Tuning a minibinder against N-formylglutamate amidohydrolase

A histidine on an exposed strand marks this site on N-formylglutamate amidohydrolase from Mycobacterium shottsii, offering its backbone to a partner strand and its ring to nearby side chains. Nothing here has been assayed: the structures and every effect on binding are a model's predictions.

Target sequence: MDTFIITCEHGGDRIPPPYRLLFRGKRPLLDSHRGYDPGSLIMVDALAGEFAAPPVASTVSRLFIDLNRSIGHPQLFSAVTRVLSDQIRAQIIEQQYRSYRIQVERLVTQAVARGHHVIHISSHS

Starting binder: MDEEIAKRFERAGFTPEERDDSDDEFDPFPYENAPAIVYTVTLDKDGKLLINVTTVTKNKESQ

Co-folded model of the target and the binder:
């Protein structure tokens, strides 16, 4: 028995409001493929329908925090956010990273509890 | 790639093409104590779905 988990870590170019000044003048970078995966949210909705699995998606820019990296990975924070203090980066991890990843981890835990194999579809562009 | 899953990508409107290598710095969730197959799918500008498949097996968890 299989459980399908469909995720989209880079669905948009959003910067949380308290941090928007860090990205002043960087809208073109945020709107490029360096900032997010264009089209991936539309794809993830189509896949969620086909696999009958609710998607887990985020629209926070990968330039703010890359939700597809482990904590401690050298590219978890971009050059724009890497310069922030340790305290602020820890706050971003709690507010953005953990809230996103715990949703997926709950789905994995539920699937394992049912004795299912996990099939994870990680969606990008 | 599993043929049934490839057909499901096609039903969803995408043309799947399996790749042997992905240079994306993909670091998936730690699937601790869970067997998992990860399909990393990248939609290109032509609507083709580029697919990398990674397998996590019981042998690494229990042996």

The binder's second strand pairs with the target strand carrying that histidine, His120. Its first helix lies against target Leu47, Glu50 and Phe51, and an acidic loop reaches target Arg69. Each mutant is made from, and compared with, the current lead, initially the starting binder. Residues belong to the binder unless marked as the target's.

1. Problem: What does Tyr39His/Thr42Leu/Leu49Tyr do in the strands? Solution: It is expected to hurt. Tyr39 lies against target Ile119 and Ile121 and pairs with the target backbone, whereas His39 and Leu42 hold no lasting contact, and the binder shifts. Tyr49 reaches more of the target than leucine does, apparently without compensating.

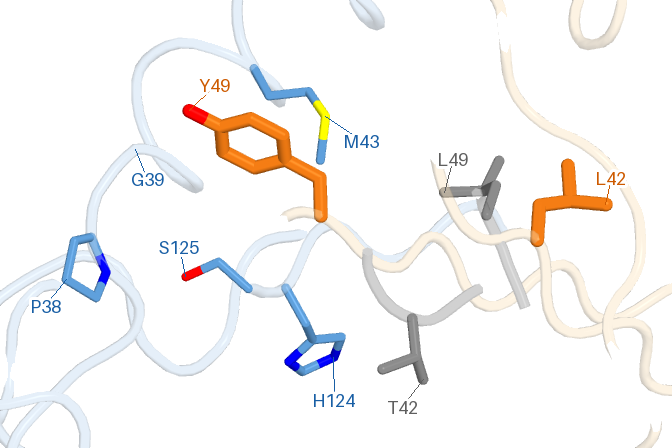
Leu49Tyr and Thr42Leu (old side chains gray, new orange) appear near target Gly39, Met43 and Ser125 (blue), with the old binder overlaid on the new pose. In every panel, a dashed line is a polar contact in that particular model; the description keeps to bonds found in a majority of the models.

2. Problem: How does Ala12Val/Ala34Val/Leu49Tyr fare with three larger side chains? Solution: Predicted binding is about the same, and the current lead stays. Val12 and Tyr49 keep their predecessors' target partners, Glu50 and Met43. Val34 gains nonpolar contact with target Val108 and Val112, perhaps offset by packing lost elsewhere.

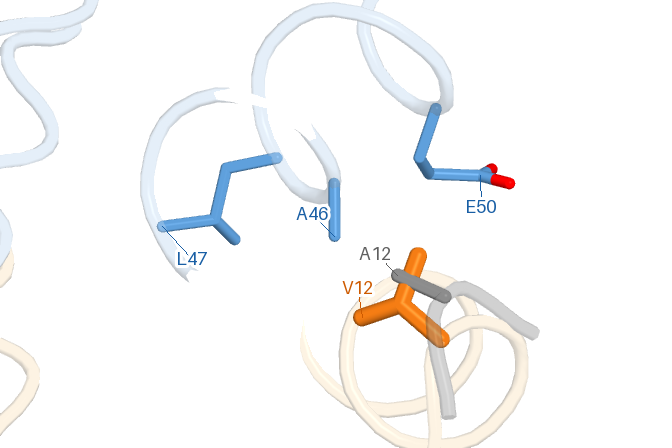
Ala12Val is shown beside target Ala46, Leu47 and Glu50.

3. Problem: What follows from Arg8Tyr/Tyr39Arg/Val41Ser, spanning helix and strand? Solution: It is predicted to destabilize the complex. Tyr8 still meets the target helix but cannot form arginine's salt bridge to target Glu50. Arg39 and Ser41 lose the strand pairing as the binder docks differently, possibly because polar side chains suit the target's isoleucines poorly.

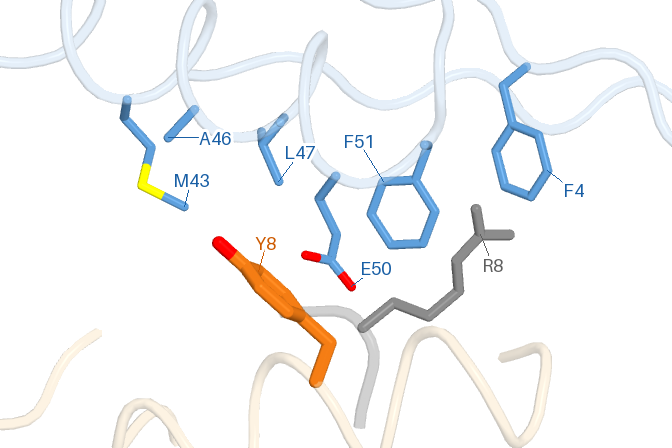
Arg8Tyr is shown with target Leu47, Glu50 and Phe51.

4. Problem: How does Pro28Leu/Val38Tyr/Leu43Met compare? Solution: It is expected to make little difference and is set aside. Tyr38 rests on target His120 as valine does. The binder's new Met43 keeps the backbone bond to target His124 and adds contact with target Gly39, so both strand positions seem tolerant.

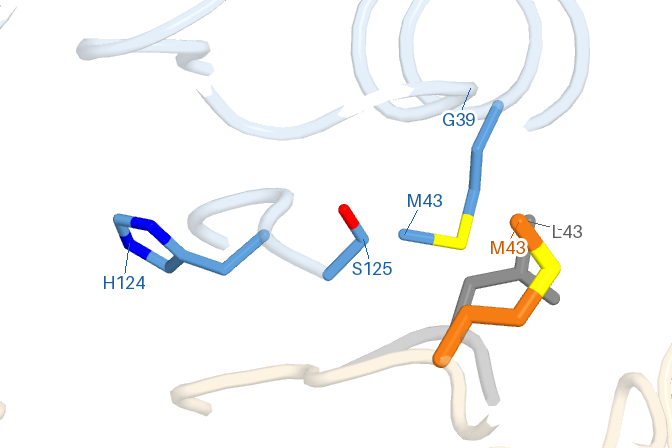
Leu43Met appears among target Gly39, Met43 and His124.

5. Problem: What is the effect of Phe14Leu/Tyr39Phe/Thr40Asp? Solution: It is expected to hurt badly. The model cannot place this mutant reliably, so no new contacts explain the result. In the current lead, Phe14 covers target Met43, Ala46 and Leu47, Tyr39 sits within the paired strand, and Thr40 only grazes the target.

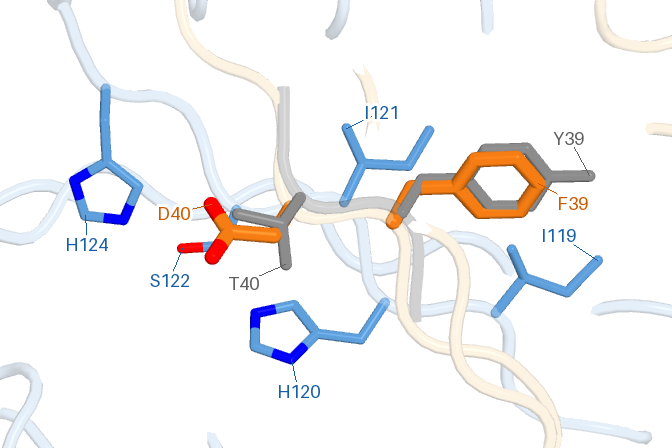
Tyr39Phe and Thr40Asp are drawn with target Ile119, Ile121, Ser122 and His124.

6. Problem: What happens with Arg11Asn/Ala12Tyr/Val38Ser? Solution: Strong destabilization is predicted, with no trustworthy placement. Asparagine cannot reproduce Arg11's salt bridge to target Glu50, tyrosine may crowd alanine's spot beside that glutamate, and serine offers target His120 less surface than valine. Any of these could contribute.

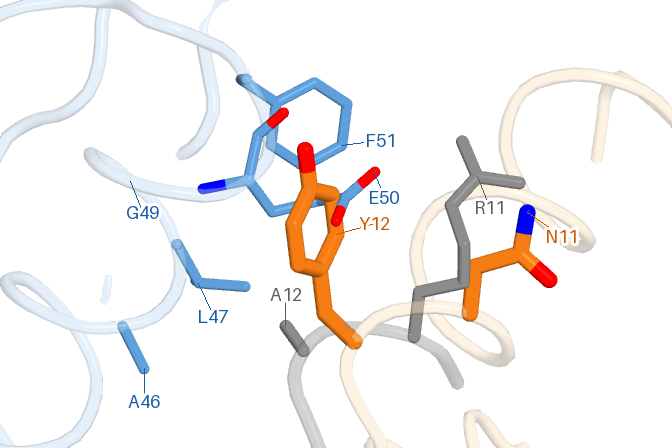
Ala12Tyr and Arg11Asn are overlaid on the earlier pose near target Ala46 and Glu50.

7. Problem: What comes of Asp27Glu/Thr42Val, in loop and strand? Solution: The pair is expected to help and becomes the current lead. Asp27 hydrogen-bonds to target Ser70 and Arg101. Glu27 instead bonds through its backbone to target Asn68 and forms a salt bridge with target Arg69, plausibly thanks to its longer reach. Val42 retains threonine's contact with target Ser125.

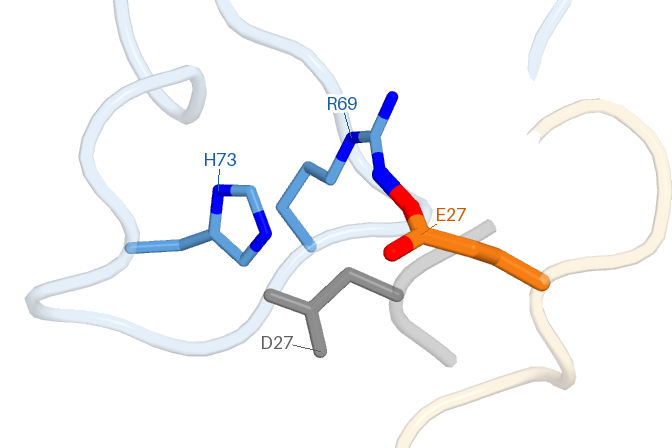
Asp27Glu is shown near target Arg69 and His73, with the old binder overlaid on the new pose.

8. Problem: How does Arg11Tyr/Phe14Ile fare around the first helix's end? Solution: It is predicted to destabilize the complex greatly. Arg11's salt bridge to target Glu50 and Phe14's packing against target Met43, Ala46 and Leu47 disappear, and neither newcomer settles on the target. Arg8 loses its salt bridge too, suggesting a loosened helix.

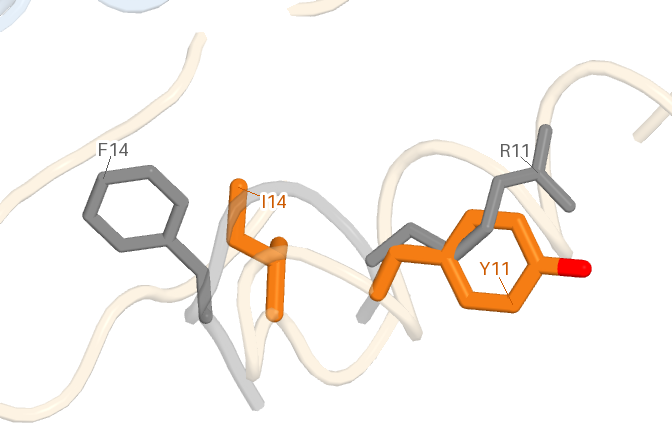
Phe14Ile and Arg11Tyr are shown with the old binder overlaid on the new pose and no target residue close enough to draw.

9. Problem: What does Ala12Leu/Phe26Tyr/Pro30Asn do to binding? Solution: It is predicted to stabilize the complex, and all three replacements carry forward. Leu12 extends alanine's contact with target Glu50 to target Ala46 and Leu47. Unlike the unengaged Phe26, Tyr26 meets target His124 and hydrogen-bonds to the backbone of target Ser125. These gains seem to outweigh losing Pro30's contacts with the target loop.

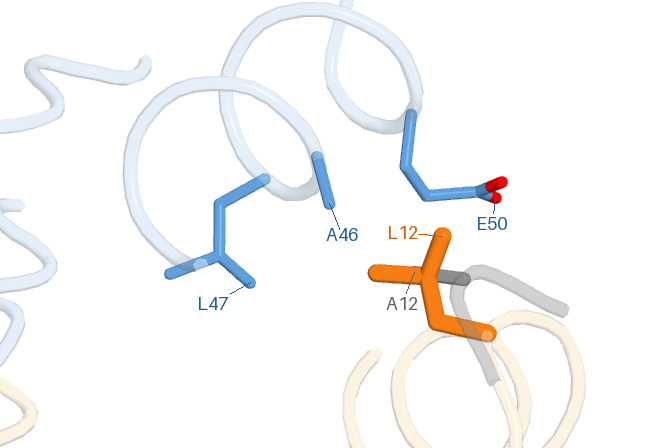
Ala12Leu is drawn with target Ala46, Leu47 and Glu50.

10. Problem: How do the loop replacements Ser22Glu/Tyr31Phe/Pro35Asp compare? Solution: They are expected to help, and all join the current lead. Phe31 gives up tyrosine's hydrogen bond to target His120 but keeps its packing and adds target Glu105, while Glu32 and Asn33 gain hydrogen bonds to the target helix. Positions 22 and 35 make little or no contact before or after, though indirect effects remain possible.

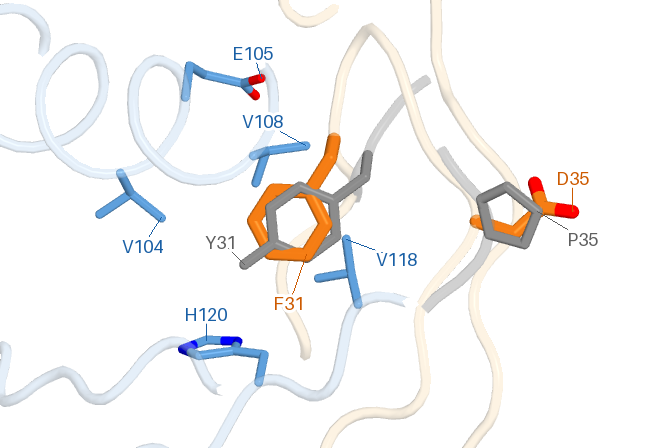
Tyr31Phe and Pro35Asp appear with target Val104, Val108, Val118 and His120.

11. Problem: What results from Arg8His/Leu12Arg/Val42Gln? Solution: It is expected to hurt severely. Arg12 gains a salt bridge to target Glu50 as His8 loses one, but leucine's packing against target Ala46 and Leu47 is gone. Gln42 also drops valine's contact with target His124. Relocating the charge apparently cannot make up for the lost packing.

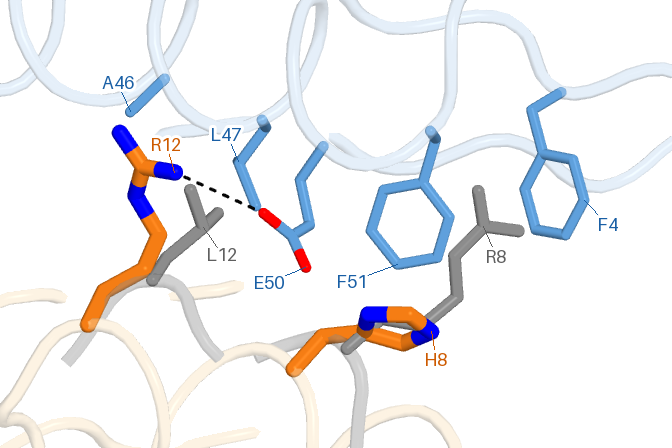
Arg8His and Leu12Arg are shown by target Leu47, Glu50 and Phe51.

12. Problem: What is the outcome of Leu12Glu/Phe29Tyr/Glu32Arg? Solution: Destabilization is predicted. Glu12 loses contact with target Leu47 and brings a negative charge close to target Glu50, a likely repulsion. Tyr29 gains a hydrogen bond to target Glu9 but leaves target Tyr100, and Arg32 lacks Glu32's backbone bond to target Glu105.

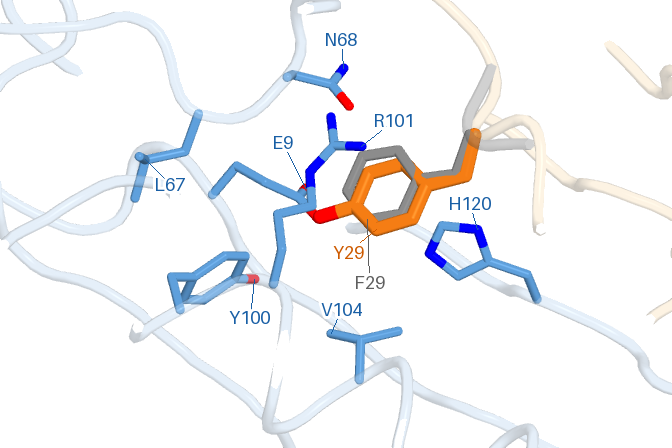
Phe29Tyr appears among target Glu9, Tyr100, Arg101, Val104 and His120.

13. Problem: How does Asp24Ser/Phe31Tyr/Ile37Thr fare? Solution: This mutant is expected to hurt. Tyr31 regains its hydrogen bond to target His120 but parts from target Val104 and Glu105, hinting that packing matters more here. Ser24 loses aspartate's backbone bond to target Arg69, while Thr37 keeps the strand pairing and adds bonds to target His117.

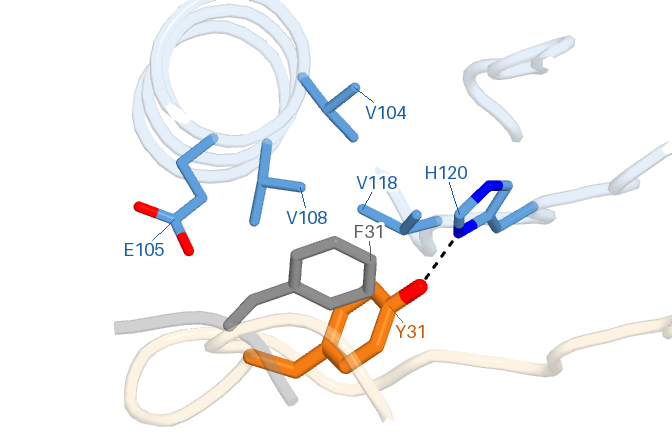
Phe31Tyr is shown with target Val104, Glu105, Val108 and His120.

14. Problem: What happens when two aromatic residues change in Phe14Trp/Tyr39Thr? Solution: The pair is predicted to destabilize the complex sharply. Trp14 adds contact with target Leu47, but Thr39 keeps none of tyrosine's packing or backbone bonds. The binder shifts so that Leu50 and Asn52 pair with the target strand, suggesting that Tyr39 helps set the alignment.

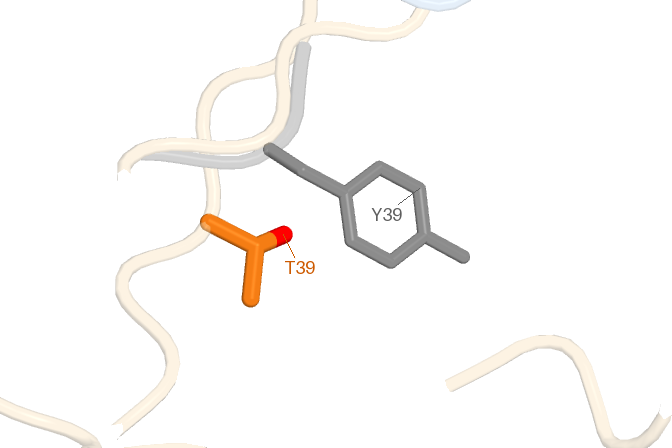
Tyr39Thr is shown with the old binder overlaid on the new pose and no target residue within drawing range.

15. Problem: What do the two lysines of Ile5Lys/Glu27Lys bring? Solution: They are expected to hurt greatly. Lys5 trades contact with target Phe51 for a salt bridge to target Asp2. Lys27 loses glutamate's hold on target Asn68, Arg69 and Ser70, plausibly because the arginine repels it.

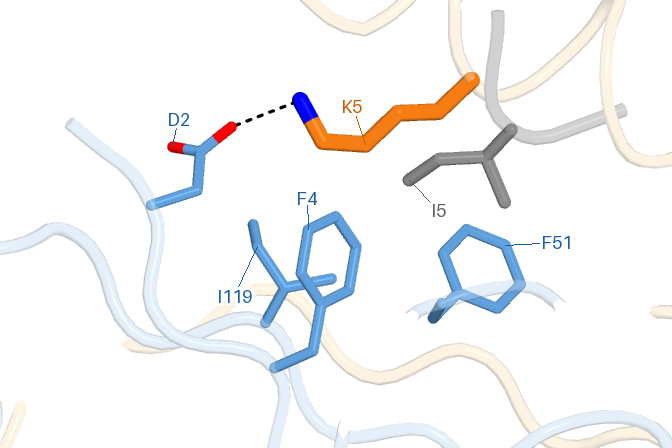
Ile5Lys is drawn with target Asp2, Phe4, Phe51 and Ile119.

16. Problem: How does the loop mutant Glu27Lys/Phe29Gly/Glu32Asp compare? Solution: A large destabilization is predicted. Phe29 nestles among target Glu9, Tyr100, Arg101, Val104 and His120, a pocket that glycine has no side chain to fill. Lys27 merely brushes target Asn68, and Asp32 loses the backbone bond to target Glu105.

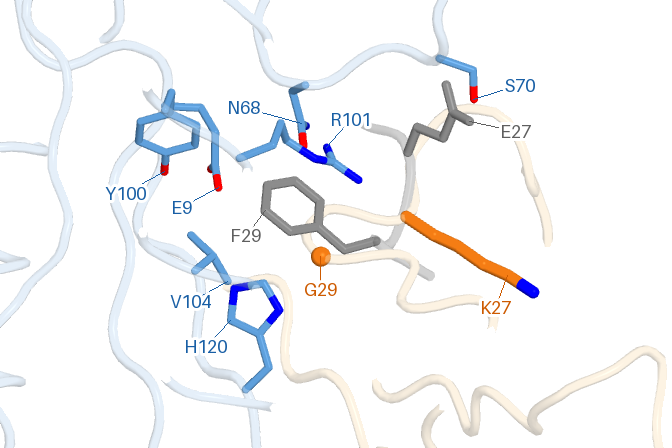
Phe29Gly and Glu27Lys appear with target Asn68, Ser70, Tyr100 and Arg101.

17. Problem: What is the effect of Phe31Leu/Val42Leu? Solution: It is expected to hurt badly. Leu31 keeps target Glu105 and Val108 but loses target Val104 and His120, while Leu42 keeps target Ser125 and loses target His124. Both positions remain nonpolar, so shape probably matters at one or both.

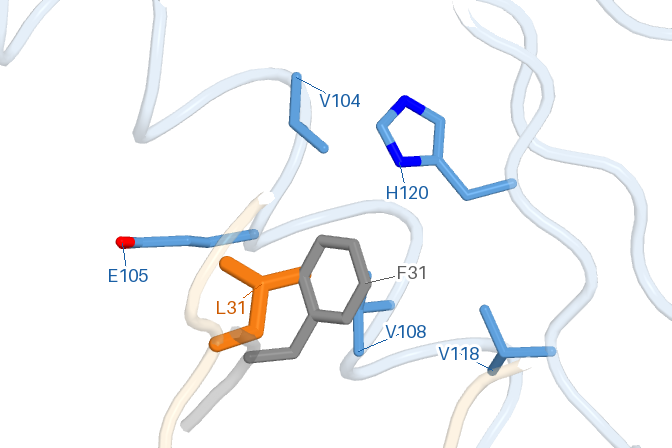
Phe31Leu is shown near target Val104, Glu105, Val108 and His120.

The best design is mutant 10, predicted to bind far better than the starting binder. It carries Ala12Leu/Ser22Glu/Phe26Tyr/Asp27Glu/Pro30Asn/Tyr31Phe/Pro35Asp/Thr42Val.

Final sequence: MDEEIAKRFERLGFTPEERDDEDDEYEPFNFENADAIVYTVVLDKDGKLLINVTTVTKNKESQ

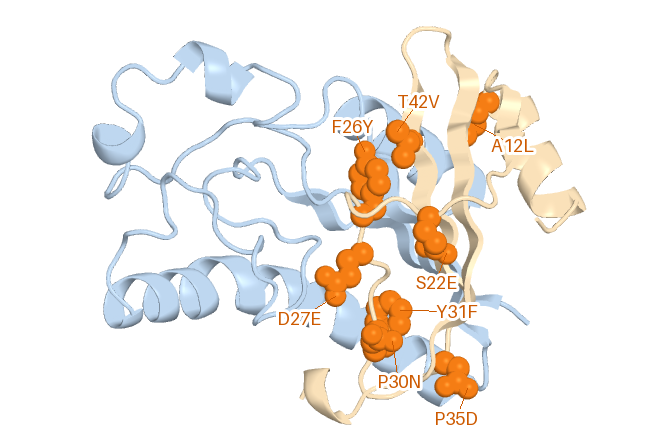
The final complex shows the target in pale blue, the binder in pale orange and the side chains that differ from the start as orange spheres.

Every mutant combines replacements, so preferences at single positions are inferences. The predictions favor a strand paired with the target through positions 37, 39, 41 and 43, with tyrosine at 39 over target Ile119 and Ile121 and a compact valine at 42. Around the first helix, they favor arginines at 8 and 11 for target Glu50, with Ile5, Phe9, Leu12 and Phe14 covering the adjoining nonpolar surface. In the loop, they favor Tyr26 beside target His124, glutamate at 27 near target Arg69, and phenylalanines at 29 and 31 against target Val104 and His120.

They disfavor mutants that replace Tyr39 or Phe14, put a charge or tyrosine at 12, bring lysine to 27, enlarge position 42, or remove the ring at 29 or 31. An added hydrogen bond or salt bridge is generally not expected to repay the loss of well-fitted packing.